# Mutating a minibinder against a CinA-like protein

The target is the competence/damage-inducible CinA-like protein from Reinekea.

Target sequence: MLAQLAQTLLARKLTLSSVESCTGGGLAAQCTDLPGSSAWFLGSVVTYANSMKLQLGVDPHVLAEQGAVSAAVVSAMAQKGLEYCASDWCVAISGVAGPDGGSAEKPVGTVWLAWAQGDQVWSERQLFSGSRQQIRQQAIDRALGKLLILLN

Starting binder sequence: FRGASPNEREALRRAEEVLAAPLTDRERIYRLYEVIQDLKRKGAPSRVYPQVLRHLYSQLAGAVEVYRYHHHHE

This is the structural model for those sequences.
């Protein structure tokens, strides 16, 4: 999956960046594990604290009204990451990895993902099961897997 | 903030005034955001500008959390 994604990005001369919250930089780490990744992966902003999301440029009223784990905020993270990193694509992840922090509306395992390209943005909500580490890894896998689909 | 510029000191003072004022949660967010945006537009940052900016964004994030506490449950 990652090798195919990298090959697709290279062949089309496209670059990727990321904005990560609950995954803490794990997506970026996995991208850079692949030799040659500097040709297609530009970098990441880890907005783990909400103050970092605000500093990246997420609208404070949107964050206040929708919360960090929401379509609106994760889409803004992707759009602002795209702008900040000047990449062709940006993927963003915001979620509740647990074991604490869940609610009835956003139980542990709730993860919003977004992909931004130019002025377009896609987002989706997922409910992953398992441990904190398993939830984080599933979010990374989905982020990269959906990006490959969108590139086609 | 030792070494802060006049603009940075003013921003810090304005933020404290906003936090102390009898404002709605939404108005407090508006005013804190305005303080930050005004500071960013002004020139002549000091060597402690990053620390000042981080502090102001932390205050803004706190105001967002107060809003969510009063209007939402998670």

All structures and outcomes here are computed predictions, and none has been measured.

## 1. H73Q

The starting binder is the first baseline. Its loop residue H73 has no lasting contact with the target. What is the binding outcome of H73Q?

Prediction: No meaningful shift. Glutamine also stays clear of the target, which probably explains the indifference. The baseline keeps H73.

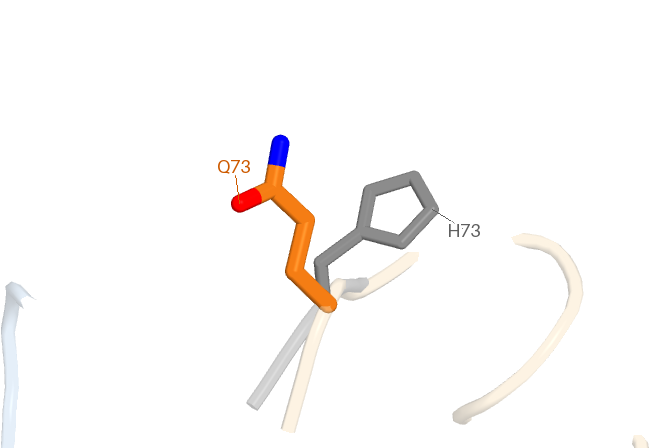
H73Q, with the old side chain gray and the new one orange; target residues, otherwise blue, are too distant to appear. These views use one predicted model apiece and draw its polar contacts as dashes; the text goes by what most predictions agree on, which may be fewer bonds.

## 2. Y33M+Y57Q

Binder Y33, in helix 2, rests on target P60, while binder Y57, in helix 3, lies against target L54 and Q55. Is binding worse or better with Y33M+Y57Q?

Prediction: Much worse. The mutant cannot be placed reliably on the target. Losing both rings plausibly removes needed nonpolar surface, though their effects are not separated here.

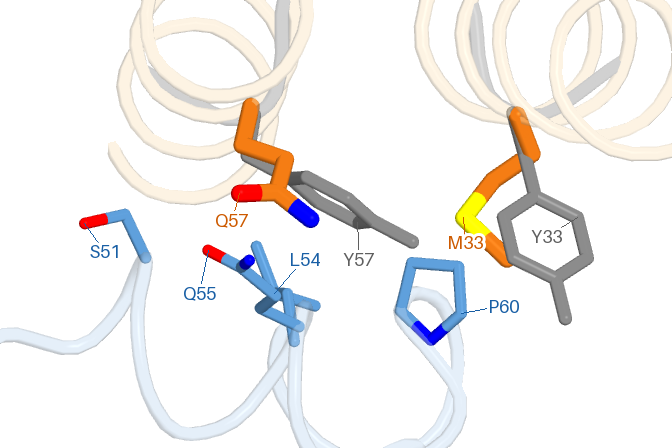
Y33M+Y57Q laid onto the baseline's pose, beside target S51, L54, Q55 and P60.

## 3. R26Y+V64E

Binder R26, in helix 2, forms a salt bridge with target E65, and binder V64, in helix 3, meets target L63 and A64. Does R26Y+V64E make a better binder than the baseline?

Prediction: No, a far poorer one. Its binding position is uncertain. Burying a carboxylate against nonpolar residues is a likely cost, but R26Y may contribute.

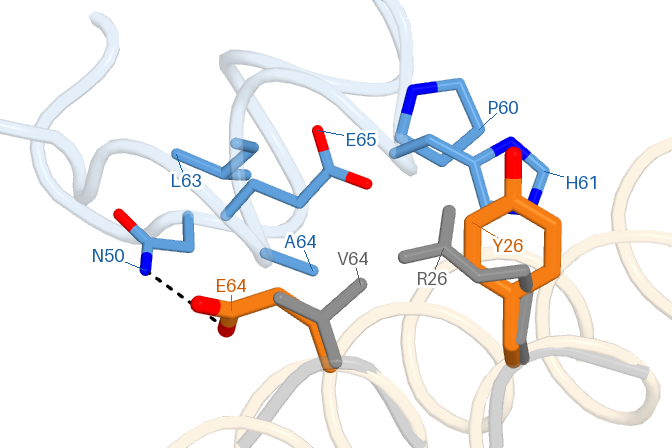
R26Y+V64E near target P60, H61, L63, A64 and E65.

## 4. I29N+H72K

Binder I29, in helix 2, sits against target P60 and H61. Binder H72, in helix 3, hydrogen-bonds to the backbone of target E65. Does I29N+H72K help, hurt or make no difference?

Prediction: It hurts greatly. No dependable bound arrangement emerges. Polar asparagine may suit the proline ring poorly, although either mutation could be responsible.

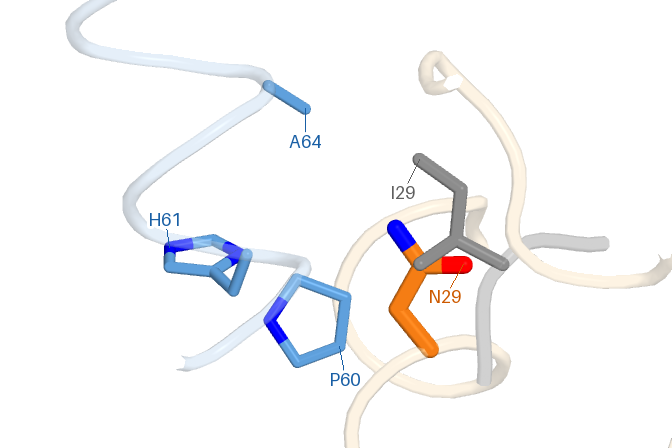
I29N beside target P60, H61 and A64.

## 5. R26A+H72F

Binder R26 and H72 both engage target E65, through its charge and its backbone respectively. Would R26A+H72F raise or lower binding relative to the baseline?

Prediction: Raise it, most likely. Binder A26 only grazes target H61, and binder F72 lies against target E65. Both polar links go, as does a salt bridge from binder E74 to target K106. Such links compete with water and may be worth less than the new ring contact, but neither mutation can be credited alone. This mutant becomes the baseline.

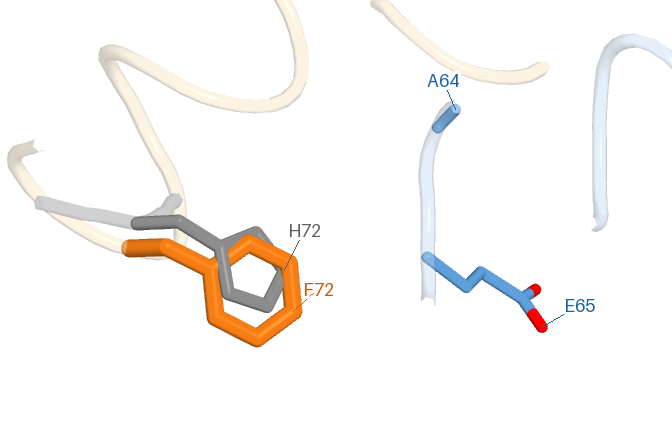
H72F beside target A64 and E65.

## 6. I29V

Binder I29 covers target P60 and H61 with a branched, nonpolar side chain. What is the expected outcome of I29V?

Prediction: Probably diminished binding. The mutant's placement is unreliable. Valine keeps the chemistry but has one carbon fewer, suggesting that reach matters at this position.

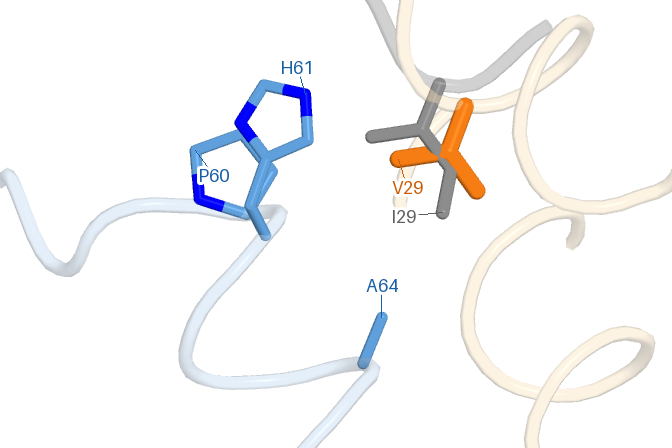
I29V beside target P60, H61 and A64.

## 7. A61M+F72Y

In helix 3, binder A61 touches target S51, and binder F72 touches target E65. What does A61M+F72Y do to binding?

Prediction: It reduces it. Binder M61 reaches target N50, S51, L54 and L63, and the backbone of binder A26 gains a hydrogen bond to target H61. However, binder Y72 makes no lasting contact, binder E65 loses its hydrogen bond to target N50, and binder R68 leaves target G67. Methionine's bulk may displace its neighbours, though F72Y could share the blame.

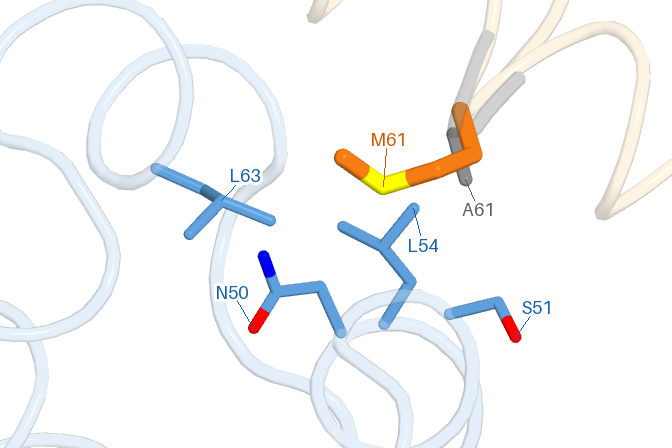
A61M among target N50, S51, L54 and L63.

## 8. Y57L+V64L

Binder Y57 contacts target L54 and Q55, and binder V64 contacts target L63 and A64. Is binding worse or better with Y57L+V64L?

Prediction: Far worse. The model finds no convincing way to seat the mutant. Both replacements are hydrophobic, so shape probably matters at one or both sites.

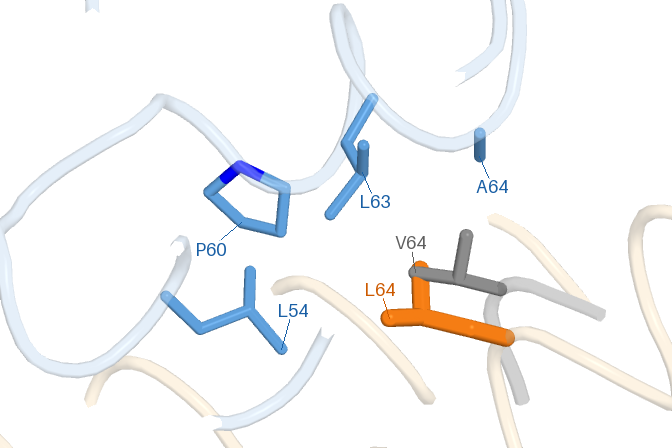
V64L among target L54, P60, L63 and A64.

## 9. I29K+L53S

Binder I29 rests on target P60 and H61, while binder L53, in helix 3, just brushes target Q55. Is the I29K+L53S mutant a better binder than the baseline?

Prediction: No, it is much poorer. Its contacts cannot be assigned with confidence. Lysine puts a charge at a largely nonpolar contact, and serine may weaken the helix; either could explain the loss.

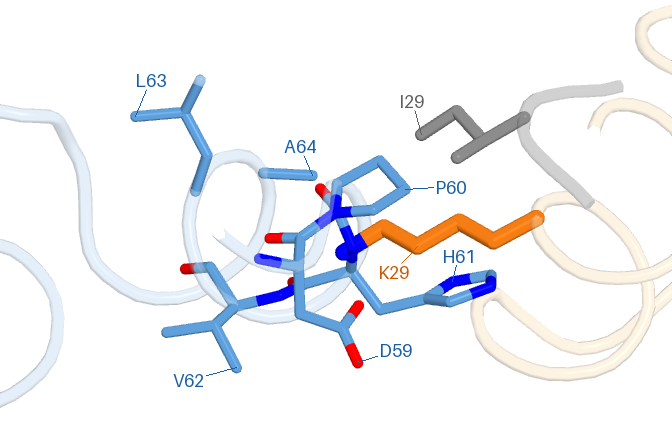
I29K laid onto the baseline's pose, beside target D59 through A64.

## 10. R68Y

Binder R68, in helix 3, hydrogen-bonds to the backbone of target A64 and lies along target A64 and G67, near the like charge of target K106. Is R68Y helpful, harmful or neutral?

Prediction: Harmful. The bound geometry becomes uncertain. Tyrosine removes the possible repulsion, but its rigid ring may be unable to reproduce arginine's backbone bond and close fit.

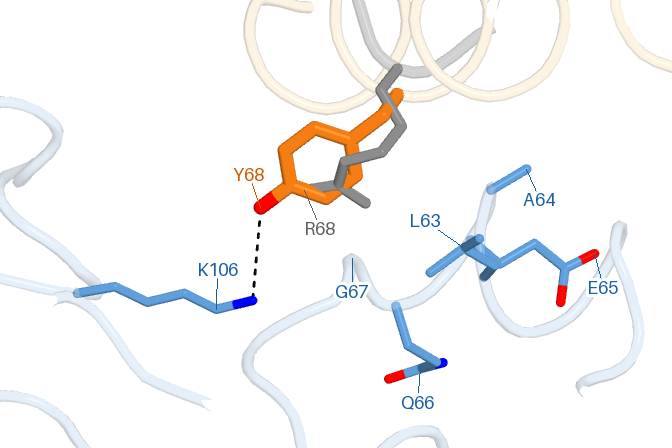
R68Y near target A64, G67 and K106.

## 11. I29R

The baseline still sets its I29 against target P60 and H61. Would I29R be expected to raise or lower binding?

Prediction: Lower it sharply, most likely. No trustworthy pose results. Together with the other replacements here, this suggests that the site favors a nonpolar group of isoleucine's size over a long, charged one.

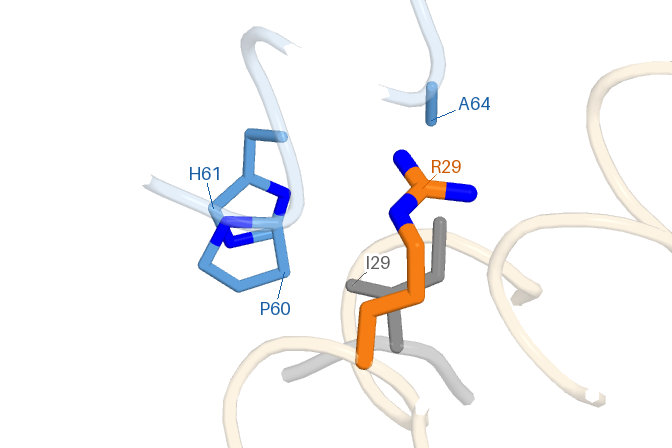
I29R beside target P60, H61 and A64.

## 12. Y57A+Y67F

Binder Y57 meets target L54 and Q55. Farther along helix 3, binder Y67 meets target A64 and E65. What outcome is expected from Y57A+Y67F?

Prediction: Probably greatly diminished binding. Where the mutant sits is unclear. Y57A removes a whole ring and Y67F only a hydroxyl, so the former seems the likelier cause, without being isolated.

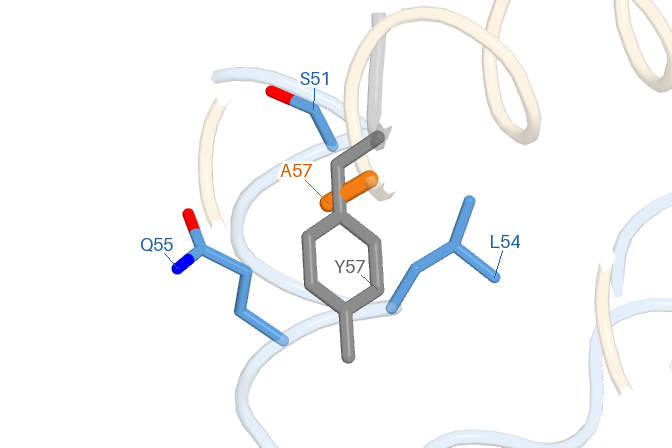
Y57A beside target S51, L54 and Q55.

## 13. Y67F+R68M

Binder Y67 leans on target A64 and E65, while binder R68 touches target G67 and bonds to the backbone of target A64. What is the binding outcome of Y67F+R68M?

Prediction: A large reduction. The complex is poorly defined. Methionine's side chain cannot donate the hydrogen bond, and the missing tyrosine hydroxyl may add to the cost.

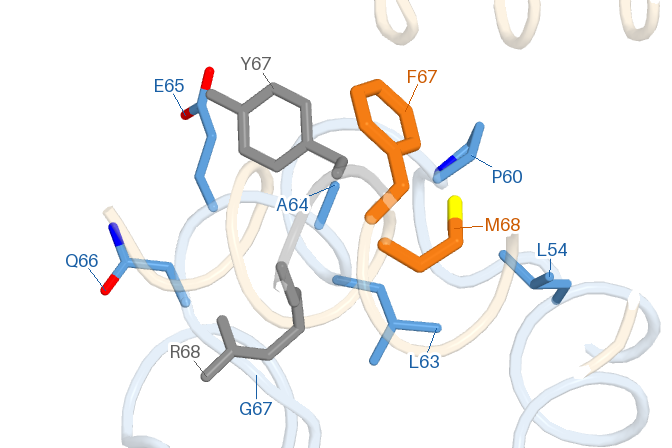
Y67F+R68M laid onto the baseline's pose, near target A64, E65 and G67.

## 14. Y57E+L60I

Binder Y57 touches target L54 and Q55, and binder L60, a helical turn away, touches target L54 and P60. Is binding worse or better with Y57E+L60I?

Prediction: Much worse. The mutant has no reliable placement. A charge beside the target's leucine is probably unfavorable, and isoleucine's branching near the backbone may also spoil the fit.

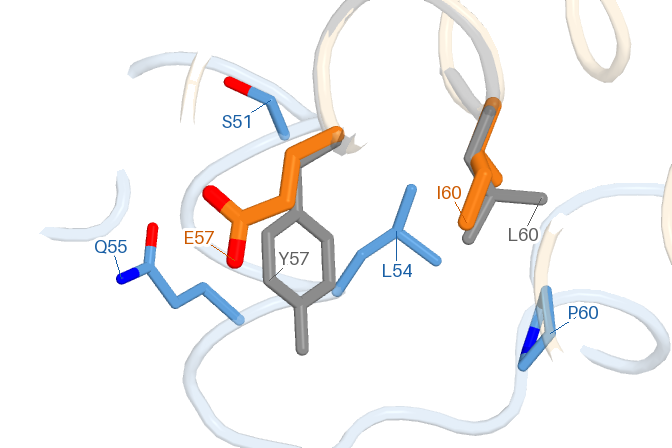
Y57E+L60I laid onto the baseline's pose, beside target S51, L54, Q55 and P60.

## 15. L60A+V64N

Binder L60 and V64 together cover target L54, P60, L63 and A64. Does L60A+V64N give a better binder than the baseline?

Prediction: No, a far weaker one. The model cannot settle its position. Shrinking one side chain and making the other polar probably leaves this hydrophobic patch poorly matched.

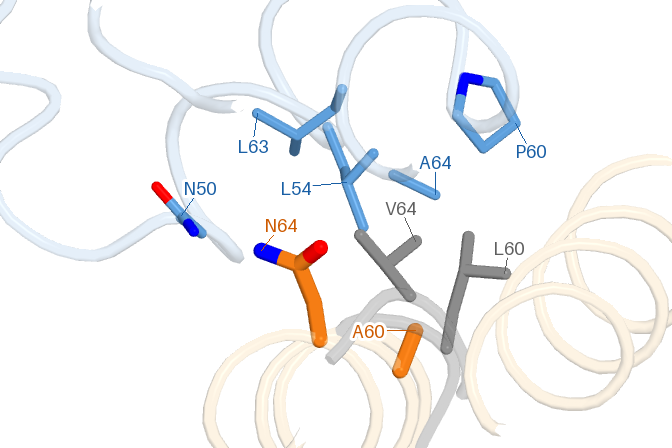
L60A+V64N among target L54, P60, L63 and A64.

## 16. Y30H

Binder Y30, in helix 2, makes only glancing contact with target H61. Does Y30H help, hurt or leave binding alone?

Prediction: It helps. Histidine touches target H61 just as lightly, so the contacts do not explain the gain. Y30H joins R26A+H72F in the baseline.

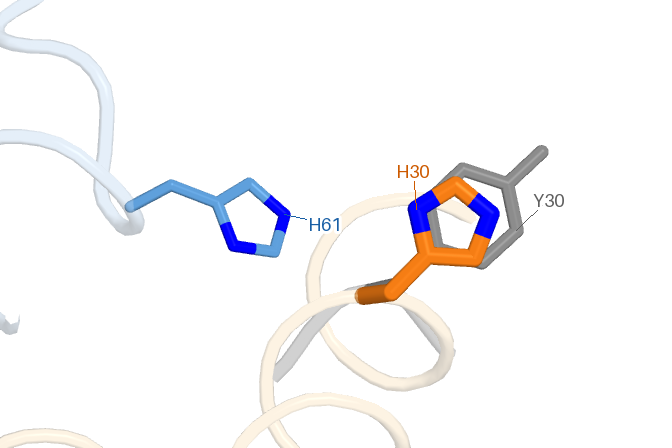
Y30H beside target H61.

## 17. R68N

Binder R68 spans target A64 and G67, bonding to the former's backbone close to target K106. Relative to the baseline, would R68N raise or lower binding?

Prediction: Lower it greatly, most likely. Asparagine keeps both the hydrogen bond and the contact with target A64, but misses target G67. The bond alone thus seems insufficient, and arginine's length may outweigh any repulsion from the target's lysine.

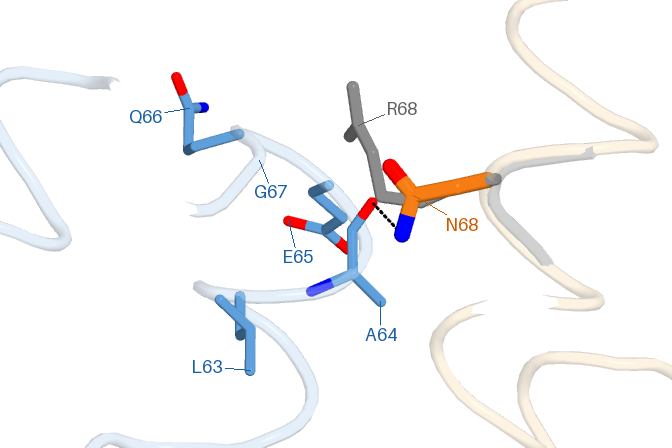
R68N beside target L63 through G67.

## 18. R54G+S58R

In helix 3, binder R54 has no persistent target contact, and binder S58 skims target S51. What is the expected outcome of R54G+S58R?

Prediction: Probably improved binding. Binder G54 and R58 only brush target Q55 and S51 respectively, while binder A61 gains contact with target N50. The helix may sit a little differently, though neither mutation is tested alone. Both enter the baseline.

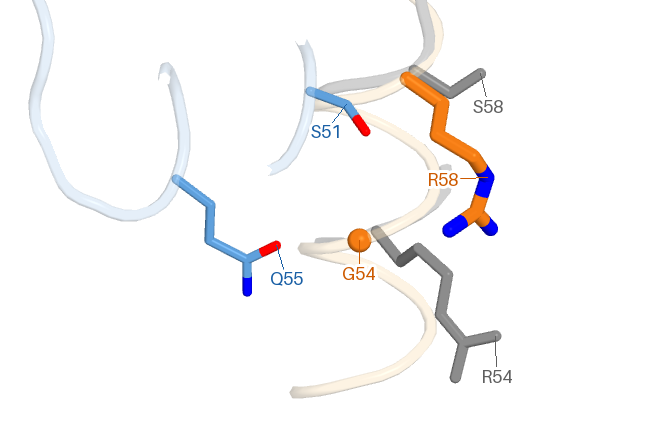
R54G+S58R beside target S51 and Q55.

## 19. Y57Q

Binder Y57 lays its side chain across target L54 and Q55. What does Y57Q alone do to binding?

Prediction: It causes a large reduction. Glutamine retains contact with target L54 but not target Q55, and binder I29 loses contact with target H61. The broad ring probably supports this part of the interface, consistent with every other mutant that replaces it. The baseline keeps Y57.

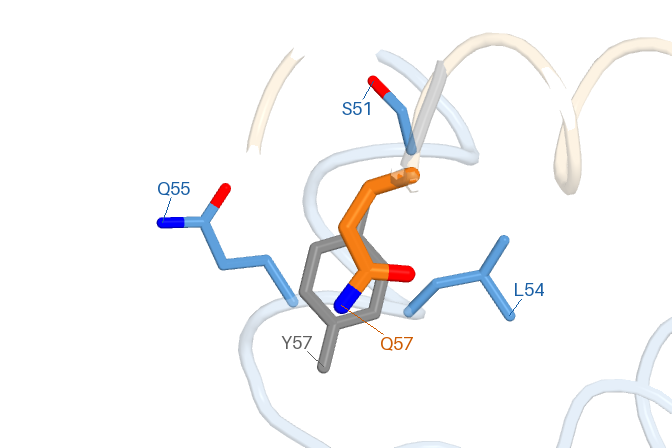
Y57Q beside target S51, L54 and Q55.

## What does this target want from a binder?

The best design is mutant 18, which carries R26A+Y30H+R54G+S58R+H72F. It has a confidently modelled interface and is predicted to bind far better than the start.

Final binder sequence: FRGASPNEREALRRAEEVLAAPLTDAERIHRLYEVIQDLKRKGAPSRVYPQVLGHLYRQLAGAVEVYRYHHFHE

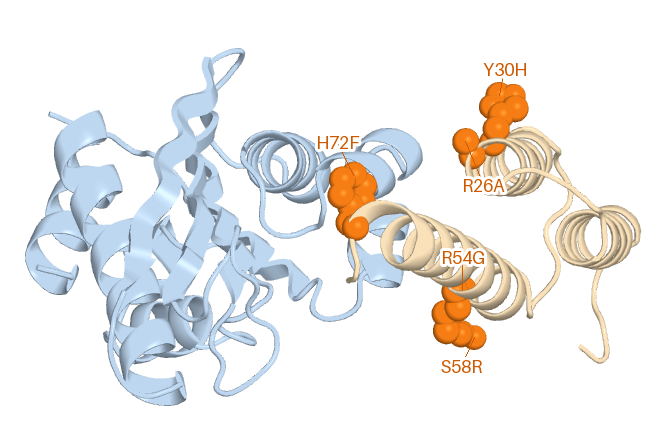
The final complex, with the target pale blue, the binder pale orange and side chains that differ from the start as orange spheres.

The predictions favor a closely fitted, largely nonpolar face on two helices. From helix 2, binder I29 and Y33 cover target P60. From helix 3, the aromatic Y57 meets target L54 and Q55, the aliphatic L60 and V64 cover target L54, P60, L63 and A64, and the small A61 fits against target N50 and S51. Binder Y67 rests on target A64 and E65, while binder R68 supplies both a backbone hydrogen bond and the length to reach target G67. Single mutations support binder I29, Y57 and R68 directly; evidence for the others comes from pairs.

The predictions argue against shortening these side chains, reshaping the central ones, or adding polar or charged groups over the hydrophobic patch. The modelled gains come from the rim, among binder positions 26, 30, 54, 58 and 72, and the starting salt bridges appear dispensable.